Designing a nanobody against YunG

The target was YunG from Pseudomonadota: MTQEAQTPAVSKTFATPIELYRALLRVWSGDTSSPTHAWSATNPAQNHCSVTALIVHDCFGGEILTTRTSGGTHFYNLIDGKRWDLTISQFAEPIPFDDTRSSREEAFADTSREKYEMLKSRLVRLC

The starting nanobody, numbered sequentially along its chain, was: QVQLVESGGGMVQPGGSLRLSCAASGFTFSDYSMSWVRRAPGKGPEWVSTIFEMLDVTYYADSVKGRFTISRDNAKNTLYLQMNSLKPEDTALYYCARKNPRSSRVLDYDHWGQGTQVTVSS

The two are predicted to dock like this:
Amino acid sequence: MTQEAQTPAVSKTFATPIELYRALLRVWSGDTSSPTHAWSATNPAQNHCSVTALIVHDCFGGEILTTRTSGGTHFYNLIDGKRWDLTISQFAEPIPFDDTRSSREEAFADTSREKYEMLKSRLVRLC
Amino acid sequence: QVQLVESGGGMVQPGGSLRLSCAASGFTFSDYSMSWVRRAPGKGPEWVSTIFEMLDVTYYADSVKGRFTISRDNAKNTLYLQMNSLKPEDTALYYCARKNPRSSRVLDYDHWGQGTQVTVSS
Repeated sequence: MTQEAQTPAVSKTFATPIELYRALLRVWSGDTSSPTHAWSATNPAQNHCSVTALIVHDCFGGEILTTRTSGGTHFYNLIDGKRWDLTISQFAEPIPFDDTRSSREEAFADTSREKYEMLKSRLVRLC
Repeated sequence: QVQLVESGGGMVQPGGSLRLSCAASGFTFSDYSMSWVRRAPGKGPEWVSTIFEMLDVTYYADSVKGRFTISRDNAKNTLYLQMNSLKPEDTALYYCARKNPRSSRVLDYDHWGQGTQVTVSS
């Protein structure tokens, strides 16, 4: 397989974070949340912050960031100097943004490789 | 310079509706989280609603949920608040406020409008 762009296959599908978000709304499920099945269709982003931050990082590069919330550590992204939080809708009230630098390793510790690969596979099938 | 100008206030009977507007200029409107904050007589500022700068994500104070709807039109640089089922306790001066992007604090605003008065009375 060619590595010319050095991006995962999912990144070739989405030109902007908003396009990725619209696709994620269609593929987030209880199977991909952390914890598994801690999820509801009426809150599609619920418990998906870490796995989503990994996919955003695959597609657009930049940094993975964290902040502390009442529910624990929340993961999101910095892309070209701008904050992007594609799972912000999971919260009932505004949250603080500490913009603490994190890593793919920390994000994977909050989810699993299986959930990450499952979510990526679903995104590829939409296209 | 950054300017926020509210309009659409007025007098209305209980159960009525009003739509507030906030015209923004002097900054890239679409890059900022925007809020409505109100100040009733004899009370300090009360957060009403916030619309996030990306995605269609909105938040509401419990006292207005189901009755008020915040929205924005980035092409017109305008923030809105649709207020339905108004109550006397909604009487206040309503401000448009821009979230301070350099602060991690949730309700930290760096620019405010002059406010528009809403009076709900029989």

All structures and binding effects described here were computed rather than measured.

1. The complex with the binder bearing Met54Pro/Val106Arg was predicted to be far looser than the starting one. Met54, in the binder's CDR2 loop, had rested against target Arg83 and Trp84, and Val106, in CDR3, against target Pro94, Ile95 and Pro96. The variant could not be placed reliably, leaving the cause unclear. The start remained the parent sequence, the design on which further mutations were made.

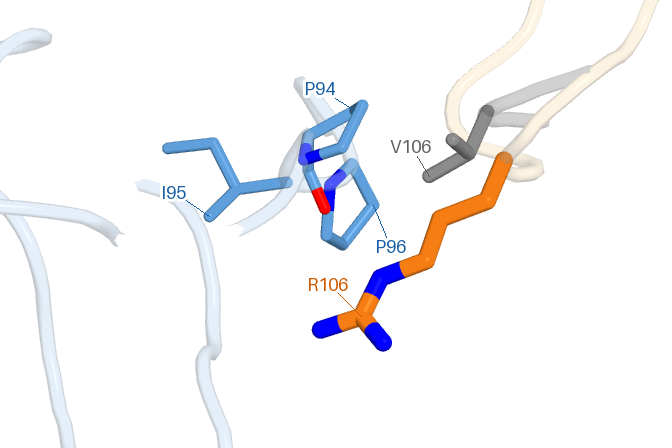
Val106Arg beside target Pro94, Ile95 and Pro96, with the old side chain gray, the new one orange and target residues blue. Throughout, dashed lines are the polar contacts of just the one model drawn; a bond that most other predictions lack is treated as absent in the text.

2. After Phe52His/Ser104His, the binder likely bound about as before. In CDR2, His52 kept the contact with target Ile88 but lost Phe97. In CDR3, His104 settled against target Asp98, which serine had only grazed. The loss and gain may have cancelled, and neither mutation was kept.

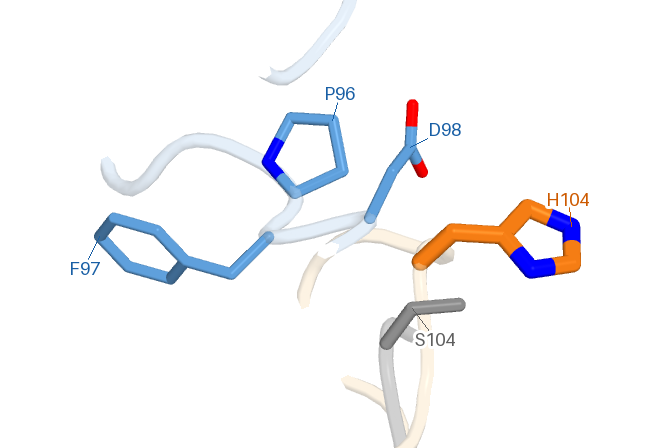
Ser104His near target Pro96, Phe97 and Asp98.

3. The Met54Pro/Pro101Glu variant gained predicted affinity and became the parent sequence. Pro54 stayed on target Trp84 and touched Lys82 in place of Arg83. In CDR3, Pro101 had only brushed target Arg83, whereas Glu101 formed a salt bridge and a backbone hydrogen bond with it. Pairing an acid with this positively charged strand plausibly helped, though neither mutation was tested alone.

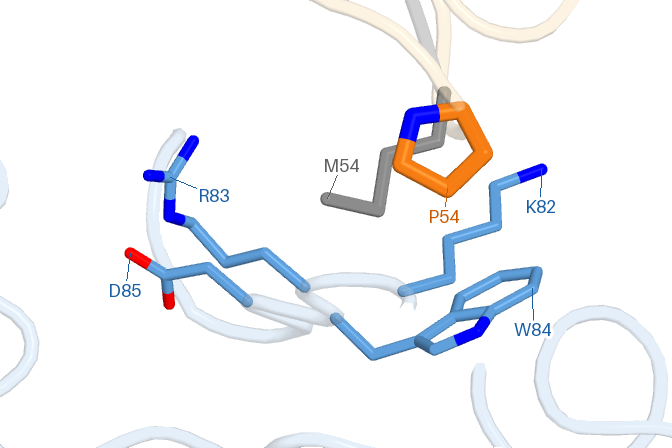
Met54Pro beside target Lys82, Arg83 and Trp84.

4. The computed outcome of Val57Glu/Glu101Gln was a greatly destabilized complex, and the pair was dropped. No dependable structure emerged. Neutral glutamine could not preserve the salt bridge to target Arg83, and glutamate may have been too polar for the CDR2 site where Val57 had met target Ile88 and Ser89.

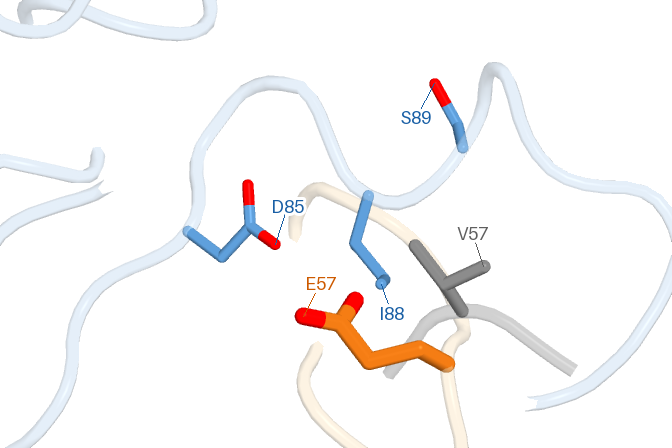
Val57Glu near target Asp85, Ile88 and Ser89.

5. With Tyr59Trp/Val106Asp, predicted binding moved downward, so the parent sequence stood. In CDR2, Trp59 still covered target Ala92, Glu93 and Pro94 and hydrogen-bonded to the Phe91 backbone, but lost tyrosine's bond to Ile88. Asp106 gave up target Pro96, and its charge may have suited the nonpolar Pro94 and Ile95 poorly.

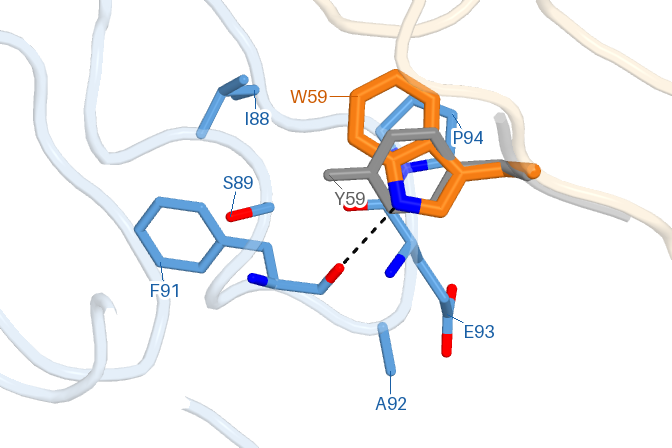
Tyr59Trp among target Ile88 and Phe91 through Pro94.

6. Leu55Trp/Glu101Asp sharply weakened modelled affinity and was discarded. Leu55, in CDR2, had nestled against target Tyr21 and Leu86, where tryptophan may have been too bulky. Aspartate kept the charge at 101 but had less reach toward target Arg83. Both explanations were tentative, since the variant's placement was uncertain.

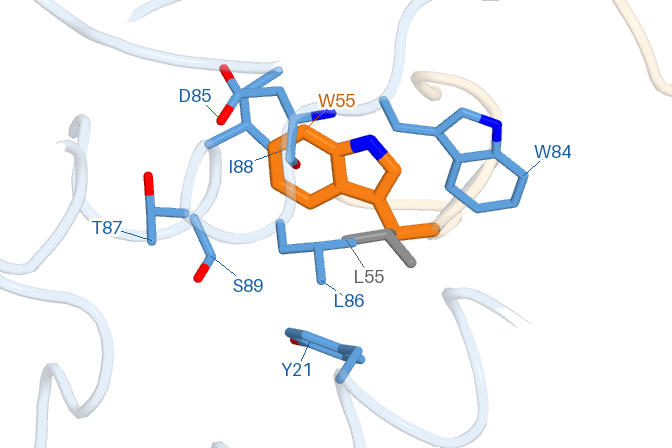
Leu55Trp, laid onto the earlier design's pose, near target Tyr21, Trp84 and Leu86.

7. The complex carrying Phe52Ala/Ser103Trp was likely much looser than with the parent sequence, which stayed. Alanine removed a ring that had touched target Ile88, Pro94 and Phe97, while tryptophan added bulk where CDR3's Ser103 had scarcely reached target Phe97. Without a trustworthy structure, either could have been responsible.

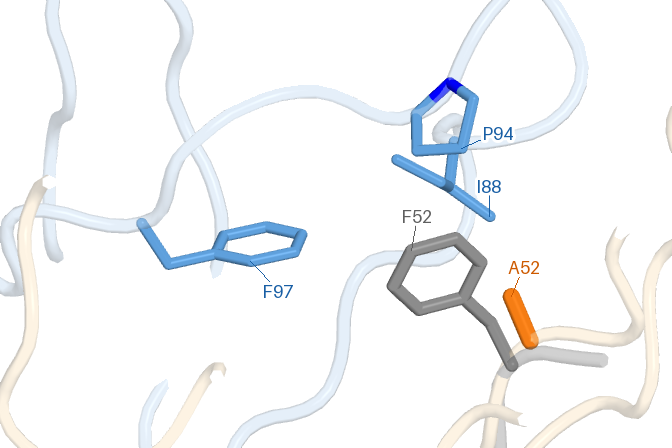
Phe52Ala beside target Ile88, Pro94 and Phe97.

8. After Pro54Leu/Val57His, the binder likely bound far more loosely, and both mutations were set aside. Leu54 kept target Trp84 but shifted from Lys82 to Asp85 and Leu86, while binder Leu55 lost its hold on Leu86. His57 retained target Ser89 but lost Ile88. Together they appeared to disturb CDR2's hydrophobic fit.

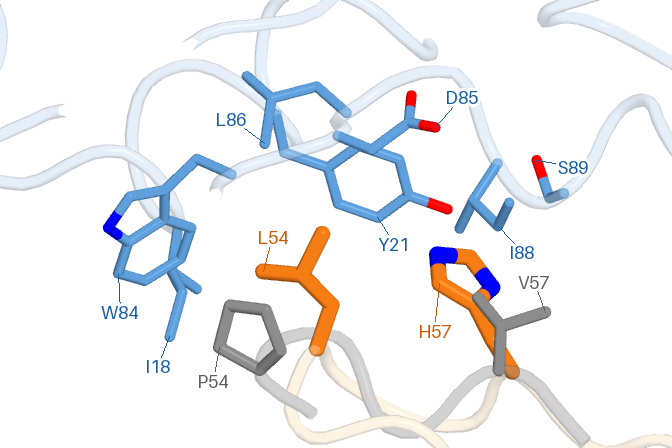
Pro54Leu/Val57His near target Trp84, Leu86, Ile88 and Ser89.

9. The Phe52His/Tyr59Phe variant gained computed affinity and became the parent sequence. His52 held target Ile88 and Phe97 but released Pro94. Phe59, lacking the hydroxyl, gave up hydrogen bonds to the target backbone and lay against Ile88, Ala92, Glu93 and Pro94, suggesting that the ring mattered more than those bonds. Possible repulsions also disappeared, between binder Asp62 and target Glu93 and between binder Lys99 and target Arg83.

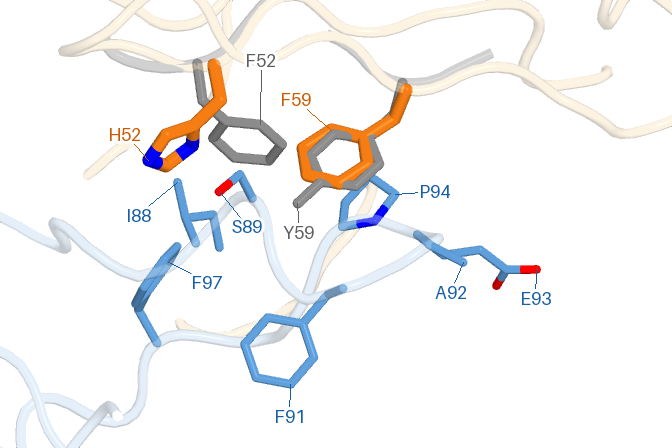
Phe52His/Tyr59Phe among target Ile88, Phe91 through Pro94, and Phe97.

10. The predicted result of Phe59Tyr/Val106Arg was a strongly destabilized complex, so neither was retained. Tyr59 recovered a hydrogen bond to the backbone of target Ile88. Arg106 touched only target Pro96, where valine had also covered Pro94 and Ile95, and it found no acidic partner to offset that loss.

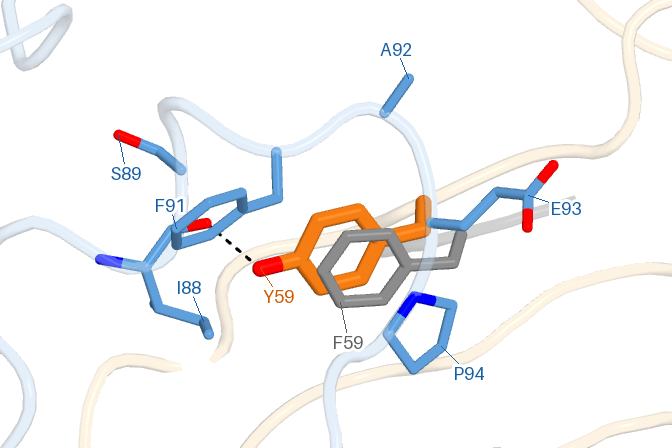
Phe59Tyr beside target Ile88 and Phe91 through Pro94.

11. For Ser104His/Val106Arg, the direction of predicted binding was upward, and both joined the parent sequence. His104 traded serine's backbone bond with target Phe97 for contact with Pro96 and a hydrogen bond to Asp98. Arg106 left valine's nonpolar patch and this time formed a salt bridge with target Glu93. Binder Glu101 exchanged its salt bridge to target Arg83 for a backbone bond with Phe97. Arginine's value thus seemed to depend on the surrounding binder residues.

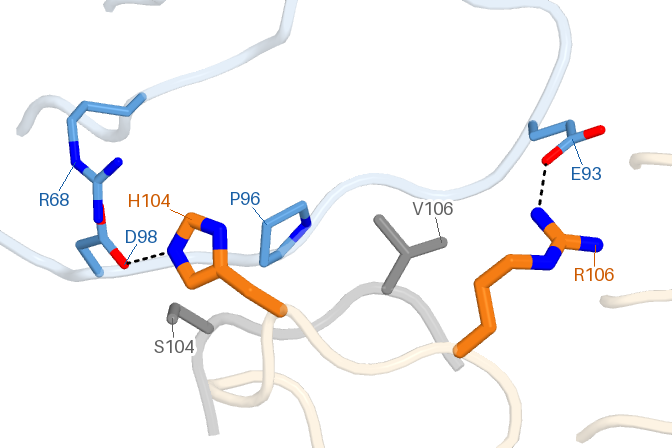
Ser104His/Val106Arg, with the old binder laid onto the new pose, near target Glu93, Pro96 and Asp98.

12. Pro54Ile/His104Ile greatly weakened expected affinity and was not kept. The model offered no reliable arrangement. Isoleucine at 104 could not reproduce histidine's hydrogen bond to target Asp98, and replacing the rigid Pro54 may have altered the fit against target Lys82 and Trp84.

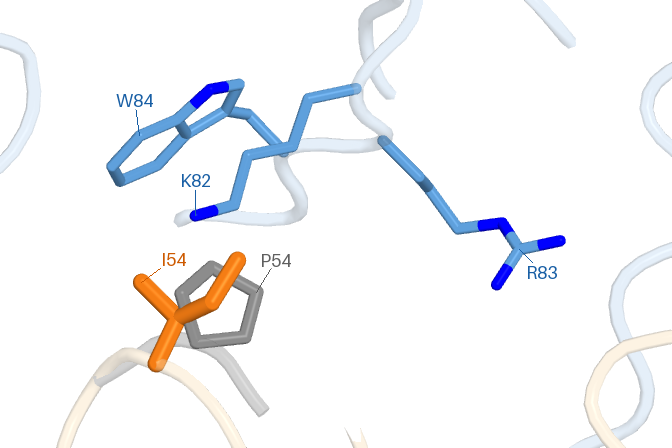
Pro54Ile beside target Lys82, Arg83 and Trp84.

13. The complex formed with Phe59Ile/His104Met was likely far looser, leaving the parent sequence in place. Ile59 reached only target Glu93 and Pro94, whereas the ring had also spanned Ile88, Phe91 and Ala92. Met104 stayed on target Pro96 but lost the hydrogen bond to Asp98. Hydrophobicity alone was apparently not enough.

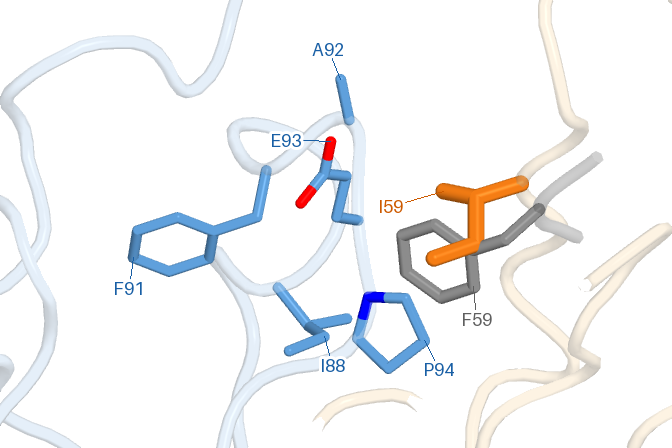
Phe59Ile near target Ile88 and Phe91 through Pro94.

14. After Phe59Tyr/Glu101Leu, the binder likely bound much more weakly, and the variant was dropped. The mutations returned a hydroxyl to the ring facing target Ile88 and removed the acidic side chain lying against target Phe97. The binding geometry was too uncertain for contacts to explain the loss.

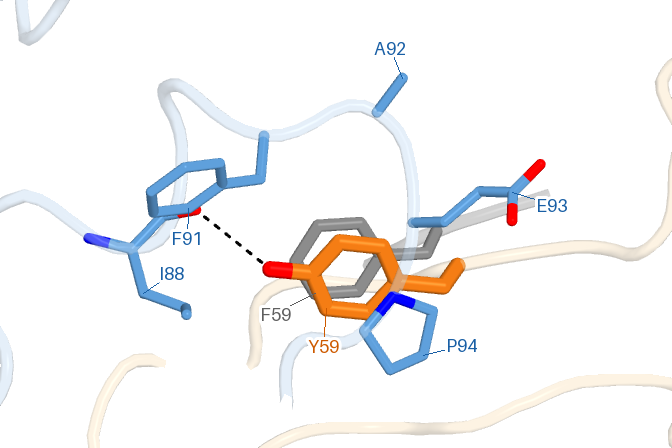
Phe59Tyr with target Ile88 and Phe91 through Pro94.

15. The His52Ile/Phe59Met variant lost predicted affinity and was passed over. Met59 reached the same target residues as phenylalanine, but Ile52 hardly met target Ile88 and lost Phe97. Binder Glu101 also left Phe97 for target Arg83. Flat rings may have fitted this surface better than aliphatic chains.

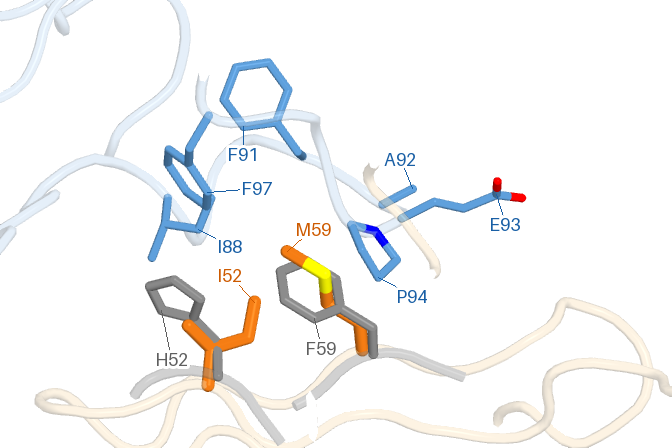
His52Ile/Phe59Met among target Ile88, Phe91 through Pro94, and Phe97.

16. The modelled outcome of Arg102Gly/Ser103Ile was a less stable complex, and the parent sequence held. Glycine removed a positive charge near target Arg83, but also the salt bridge from CDR3 to target Asp99. Ile103 touched target Leu78 and Asp99, where serine had skimmed Pro96. Despite new polar contacts, binder Glu101 lost target Phe97 and binder His104 lost target Pro96, which may have outweighed the gains.

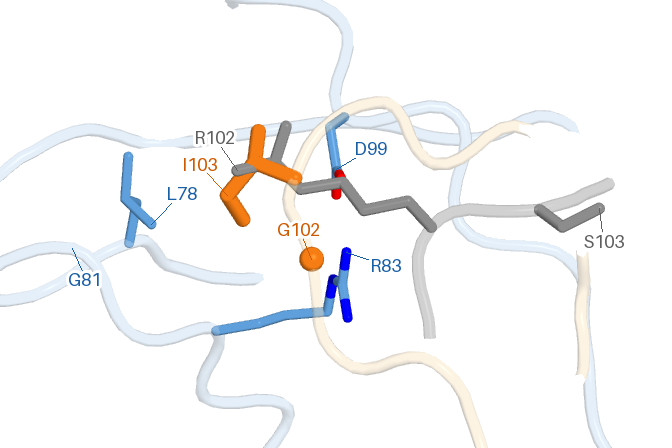
Arg102Gly/Ser103Ile, with the old binder laid onto the new pose, near target Leu78, Arg83 and Asp99.

The best design was variant 11, carrying Phe52His/Met54Pro/Tyr59Phe/Pro101Glu/Ser104His/Val106Arg. It had a confidently modelled interface and was predicted to bind far better than the start. Its sequence was: QVQLVESGGGMVQPGGSLRLSCAASGFTFSDYSMSWVRRAPGKGPEWVSTIHEPLDVTFYADSVKGRFTISRDNAKNTLYLQMNSLKPEDTALYYCARKNERSHRRLDYDHWGQGTQVTVSS

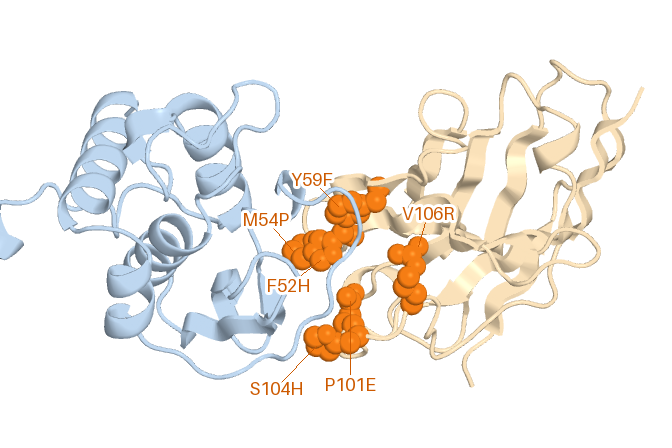
The final complex, with the target pale blue, the binder pale orange and side chains that differ from the start as orange spheres.

Against YunG, the predictions favored a closely fitted, largely nonpolar CDR2. That meant a ring at 52 against target Ile88 and Phe97, and phenylalanine at 59 across target Ile88 and Phe91 through Pro94. Between them, compact Pro54 met target Lys82 and Trp84, Leu55 met target Ile18, Tyr21, Trp84 and Leu86, and small Val57 met target Ile88 and Ser89. Binder Trp47 and Thr50 added contact with target Pro94, and binder Glu53 paired with target Lys82.

In CDR3, they favored polar partners for the target's acidic loop: Arg102 for Asp99, His104 for Asp98 and Arg106 for Glu93, with the binder's Glu101 backbone bonded to Phe97. Because mutations came in pairs, individual effects remained inferences. With that limit, the predictions argued against removing the rings at 52 and 59, adding bulk at 55, placing larger polar residues at 57, replacing Glu101 or Arg102, or making 104 nonpolar. Arg106 was favored only alongside His104, in a design where it reached target Glu93.